Nanobody edits against Spizellomyces Gem-associated protein 7

The site on Gem-associated protein 7 from Spizellomyces poses a mixed chemical problem. Exposed strand backbone offers hydrogen bonds, nonpolar and aromatic side chains offer surface to cover, and acidic groups nearby need either water or a polar partner. The binder is a nanobody (VHH), numbered sequentially along its chain. All structures and binding effects here are inferred by computation, not observed.

Target: MDITADLRGKLREQSLRFWLGITDRTPEASLHLYDRNVVTGKLRGTDSTAELFNIRDLKTPVGIYPEAQVRSGDVRYLTIEL

Starting nanobody: QVQLQESGGGLEQAGDSLRLSCAASGLTSSNYAMGWFRQAPGKEREFVAYISGGGSIMYYTNSVKGRFTISRDNAKNTVYLQMNSLKPEDTAVYYCARSRGRFGLDDDSYYYYWGQGTQVTVSS

At the start, the binder's CDR2 loop pairs backbone to backbone with target Gln69 and Arg71, while CDR3 reaches the target loop around Val62. Both meet at target Tyr65. The starting design is the first lead, and every edit is to the binder.

Round 1. Ser56Gly removes a CDR2 side chain that touches and hydrogen-bonds to target Asp74, beside a backbone bond to target Arg71. For this variant, the interface is predicted to bind worse. Glycine keeps the Arg71 bond and reaches Asp74 through its backbone, which apparently cannot replace the hydroxyl. The edit is dropped.

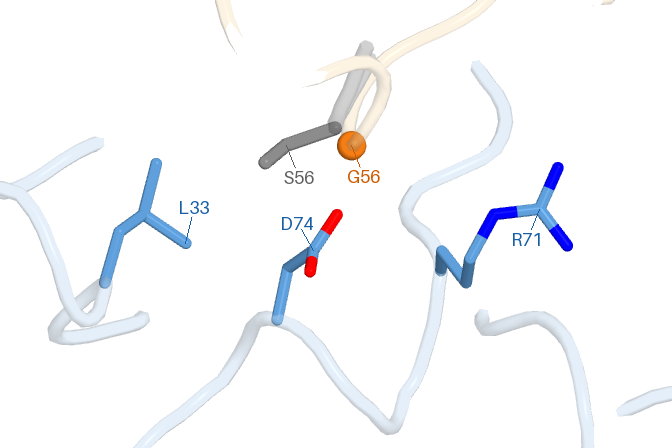
Ser56Gly near target Leu33, Arg71 and Asp74, with the old side chain gray, the new one orange and target residues blue. Here and below, any dashes link polar atoms that lie close in one sampled model; the text goes by what most predictions agree on, which may be fewer bonds.

Round 2. Tyr50Glu + Ser56Phe changes the same serine and a CDR2 tyrosine that lies against and hydrogen-bonds to target Tyr65. Introduced into the binder, the pair compromises computed affinity. Glu50 keeps both kinds of contact. Phe56 touches target Asp74 but loses the hydrogen bonds to it and to Arg71, a plausible cost, though CDR3 contacts also shift. Neither edit is kept.

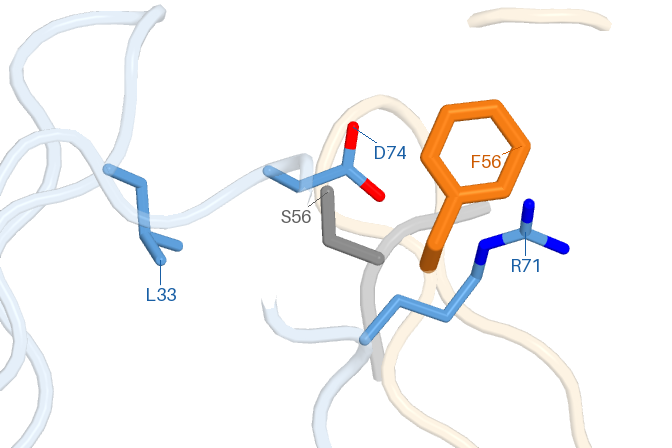
Ser56Phe with target Leu33, Arg71 and Asp74.

Round 3. Gly104Ala + Tyr110His alters CDR3, where the glycine backbone bonds to target Tyr65 and the tyrosine grazes target Val62. Benchmarked against the current lead, the variant ranks higher for predicted binding. Both contacts are essentially unchanged and do not explain the gain. Alanine may steady the loop, but neither edit is tested alone. Both carry forward.

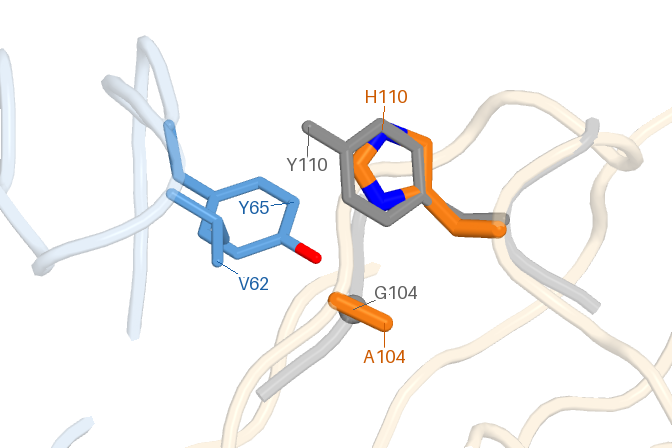
Gly104Ala and Tyr110His with target Val62 and Tyr65.

Round 4. Tyr50Leu replaces a ring that, in the current lead, rests on target Tyr65 without a hydrogen bond. The modelled interface binds better. Leucine keeps the contact, and a smaller, wholly nonpolar side chain may fit more comfortably against the target's ring. This variant becomes the current lead.

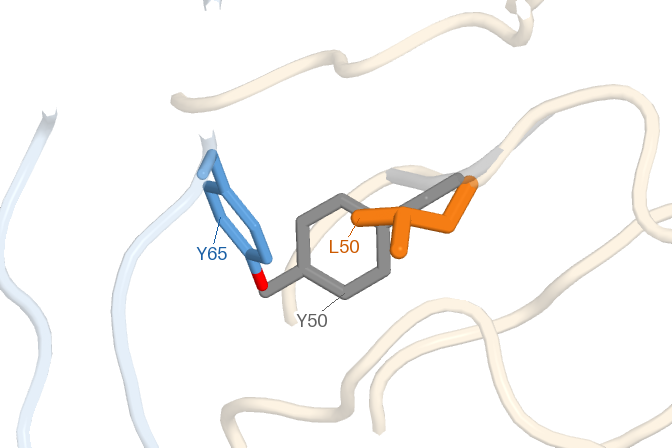
Tyr50Leu with target Tyr65.

Round 5. Tyr59His + Leu105Gln changes a CDR2 residue lying along target Tyr65, Pro66 and Glu67, and a CDR3 residue covering target Val62, Gly63 and Tyr65. Predicted affinity is roughly conserved. His59 gives up Pro66 but hydrogen-bonds to the Glu67 backbone, while Gln105 loses Gly63. The new bond may offset the lost packing, or both positions may be tolerant. The lead stands.

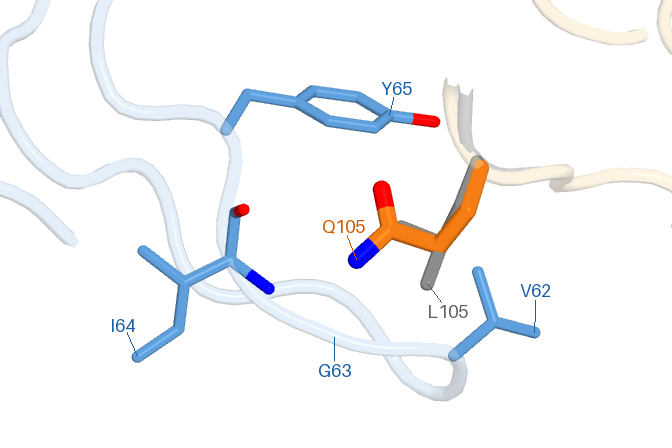
Leu105Gln with target Val62, Gly63, Ile64 and Tyr65.

Round 6. Tyr59Leu + Phe103Leu removes two rings, the first along target Tyr65, Pro66 and Glu67, the second, in CDR3, against target Asn37, Thr60, Pro61 and Val62. The variant ranks below the current lead for computed binding. Leu59 loses Pro66, and Leu103 retains only Val62. The larger loss of coverage, at 103, is the likelier cause. Both edits are dropped.

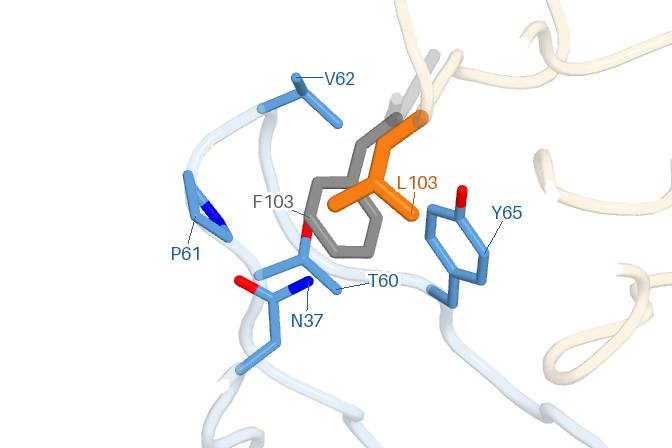
Phe103Leu with target Asn37, Thr60, Pro61, Val62 and Tyr65.

Round 7. Gly55Glu + Ala104Trp enlarges a CDR2 glycine that skims target Arg71 and Asp74, and the alanine whose backbone bonds to target Tyr65. The interface is predicted to bind far worse. No reliable bound arrangement emerges, so there are no new contacts to read. Glutamate might repel Asp74, or tryptophan might not fit. The pair is discarded.

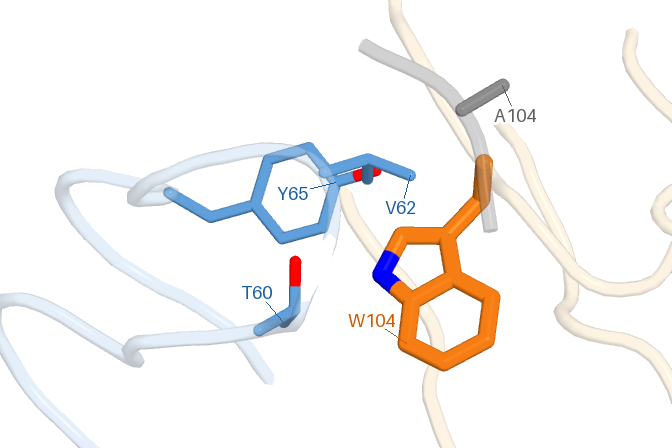
Ala104Trp with target Thr60, Val62 and Tyr65.

Round 8. Ser56Trp + Tyr59Asn replaces the serine bonded to target Arg71 and Asp74 and the tyrosine spanning target Tyr65 to Glu67. Expected affinity is severely compromised. Again the binder cannot be placed with confidence. A bulky indole at 56 could disrupt the backbone pairing, although asparagine may share the blame. The lead is unchanged.

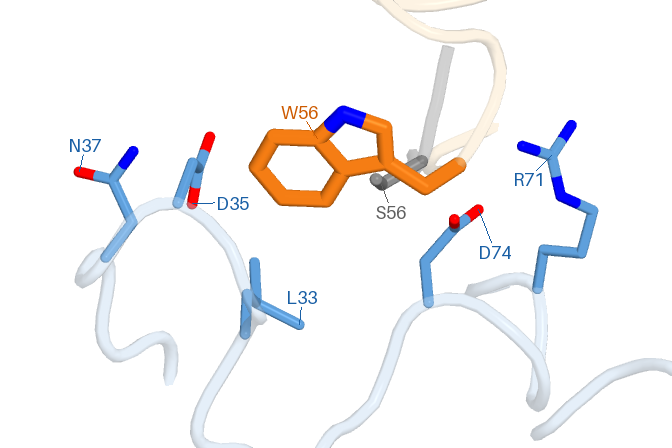
Ser56Trp with target Leu33, Asp35, Asn37, Arg71 and Asp74.

Round 9. Tyr59Leu, now alone, removes the ring beside target Tyr65, Pro66 and Glu67. The variant ranks about level with the current lead for predicted binding. Leucine holds Tyr65 and Glu67, so the Pro66 contact seems dispensable. This points to Phe103Leu as the main liability in round 6. Tyr59 stays.

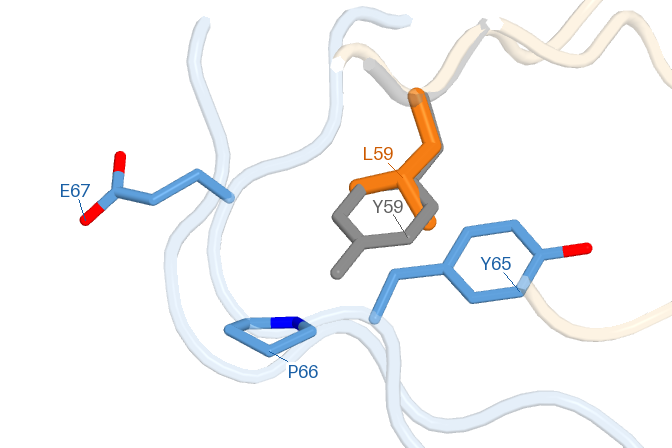
Tyr59Leu with target Tyr65, Pro66 and Glu67.

Round 10. Gly55Phe + Leu105Ile changes the glycine at the edge of target Arg71 and Asp74, and the leucine over target Val62, Gly63 and Tyr65. The modelled interface binds much as before. Phe55 reaches target Leu33, Tyr34, Asn37 and Asp74, but Ile105 keeps only Val62, and binder Ser56 trades its side-chain bond to Asp74 for a backbone one. Gains and losses may cancel. Neither edit is adopted.

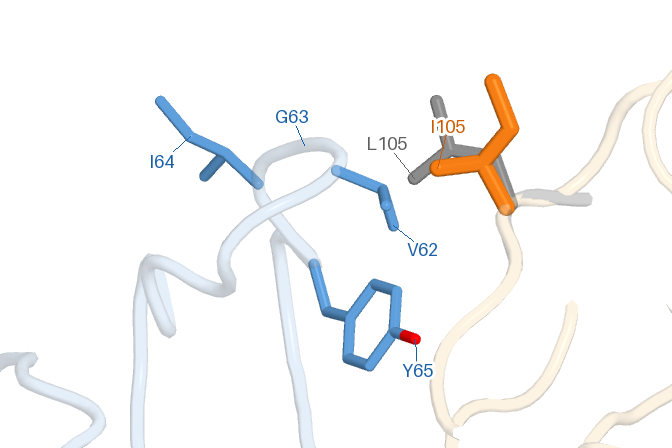
Leu105Ile with target Val62, Gly63, Ile64 and Tyr65.

Round 11. Ile57Phe + Leu105Pro alters a CDR2 residue nestled against target Val39, Leu58 and Tyr65, along with the same CDR3 leucine. Computed affinity falls sharply. Phe57 gains target Leu33 and Val70, but both edited residues leave Tyr65, and Pro105 touches only Val62. Isoleucine at 105 lost the same contacts without such a fall, so backbone strain from proline or crowding by Phe57 may matter more. Both are dropped.

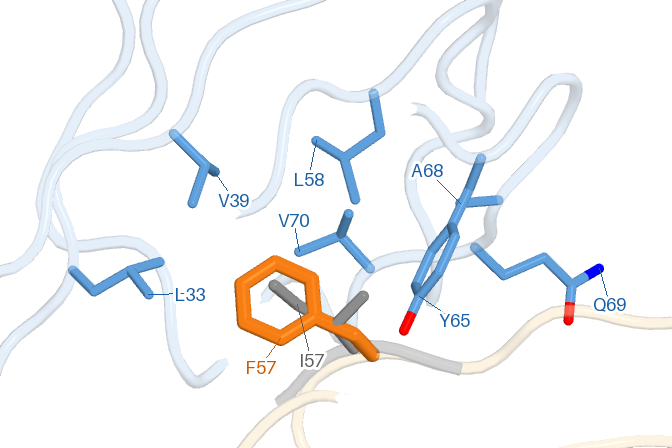
Ile57Phe with target Leu33, Val39, Leu58, Tyr65, Ala68, Gln69 and Val70.

Round 12. Arg102Tyr + Leu105Met replaces a CDR3 arginine salt-bridged to target Asp35, and the leucine covering target Val62, Gly63 and Tyr65. The variant ranks above the current lead for predicted binding. Tyr102 hydrogen-bonds to Asp35 and lies against it and target Asn37, while Met105 keeps all of leucine's partners. Binder Ile57 gains target Val70, and binder Phe103 gains target Val39. Broader packing may outweigh an exposed salt bridge, though the credit cannot be divided. Both edits join the lead.

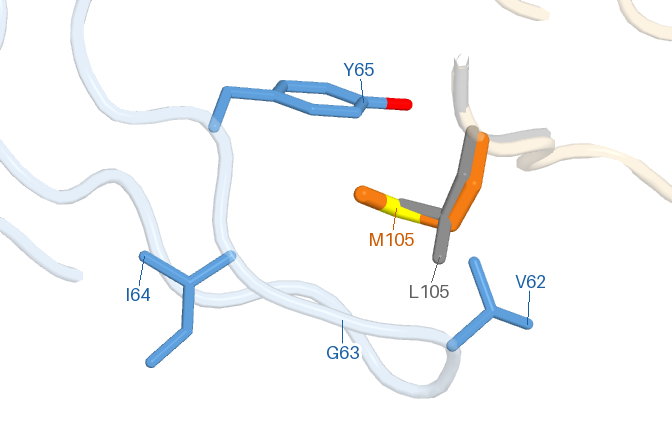
Leu105Met with target Val62, Gly63, Ile64 and Tyr65.

Round 13. Leu50Phe + Phe103Trp enlarges the leucine on target Tyr65 and the ring against target Asn37, Val39, Thr60, Pro61 and Val62. The interface is expected to bind worse. Both new residues keep the same partners, while binder Ile57 loses Val39. The added bulk may crowd surfaces that are already covered. Neither edit is kept.

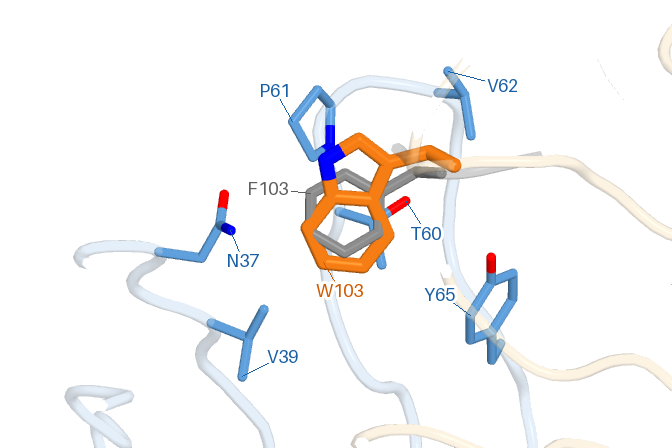
Phe103Trp with target Asn37, Val39, Thr60, Pro61, Val62 and Tyr65.

Round 14. Leu50Tyr restores the starting residue where leucine contacts target Tyr65. Predicted affinity is compromised. Tyrosine adds a hydrogen bond to Tyr65, while binder His110 loses target Val62. The result agrees with round 4 and suggests that fit matters more here than an extra polar bond. Leu50 stays.

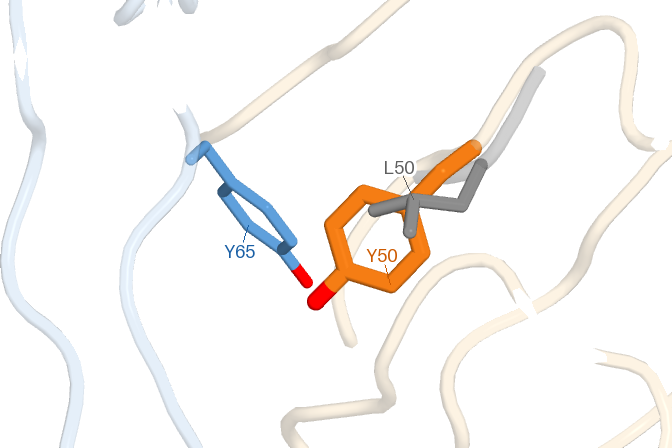
Leu50Tyr with target Tyr65.

Round 15. Met58Ile + Tyr102Pro changes a CDR2 methionine that bonds to the target Gln69 backbone and lies over Gln69 and Arg71, plus the tyrosine at target Asp35 and Asn37. The variant ranks below the current lead for modelled binding. Ile58 keeps only the backbone bond, and Pro102 makes no lasting contact. Binder Ile57 and Phe103 also shed partners, so the cost probably reflects widespread loosening. The pair is dropped.

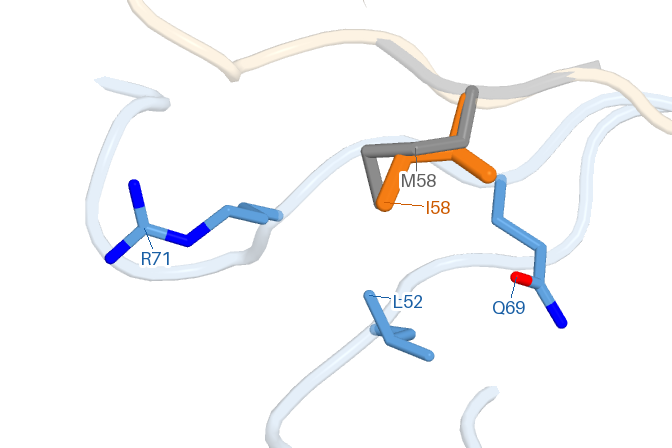
Met58Ile with target Leu52, Gln69 and Arg71.

Round 16. Ser56Leu puts a nonpolar side chain where serine hydrogen-bonds to target Asp74 and pairs with the target Arg71 backbone. The interface is predicted to bind worse. Leucine preserves the backbone pairing and touches target Leu33 and Asp74, but cannot hydrogen-bond to the carboxylate. As with glycine, the missing hydroxyl is the likely reason. Ser56 stays.

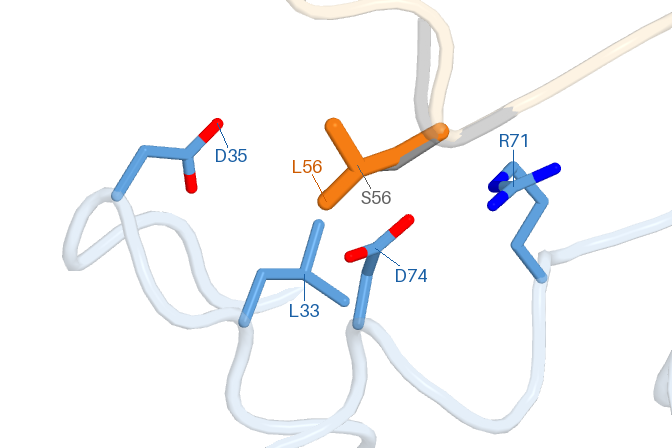
Ser56Leu with target Leu33, Asp35, Arg71 and Asp74.

The best design is the round 12 variant, carrying Tyr50Leu + Arg102Tyr + Gly104Ala + Leu105Met + Tyr110His. It is predicted to bind far better than the start, with a confidently modelled interface that also includes a salt bridge from binder framework Lys65 to target Glu67.

Final nanobody: QVQLQESGGGLEQAGDSLRLSCAASGLTSSNYAMGWFRQAPGKEREFVALISGGGSIMYYTNSVKGRFTISRDNAKNTVYLQMNSLKPEDTAVYYCARSRGYFAMDDDSHYYYWGQGTQVTVSS

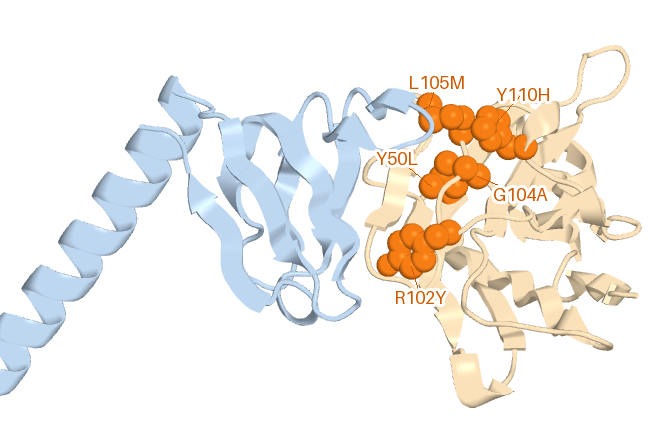
The final complex, with the target pale blue, the binder pale orange and side chains that differ from the start as orange spheres.

The predictions favor a binder that surrounds target Tyr65 and keeps the backbone bonds from binder positions 56 and 58 to target Arg71 and Gln69. In CDR2, they favor leucine over tyrosine at 50 and serine's small hydroxyl at 56, facing target Asp74. Ile57 and Met58 supply nonpolar packing, though neither is varied alone, and position 59 tolerates leucine.

In CDR3, they favor phenylalanine at 103, spread between target Asn37 and Val62. Tyr102 at target Asp35 with a flexible, nonpolar Met105 is supported as a pair, as is a small Ala104 with His110. The clearest things to avoid are losing the hydroxyl at 56 and shrinking the ring at 103. Proline at 102 or 105, tryptophan at 56, 103 or 104, glutamate at 55 and phenylalanine at 57 also merit caution, although each appears only alongside another edit.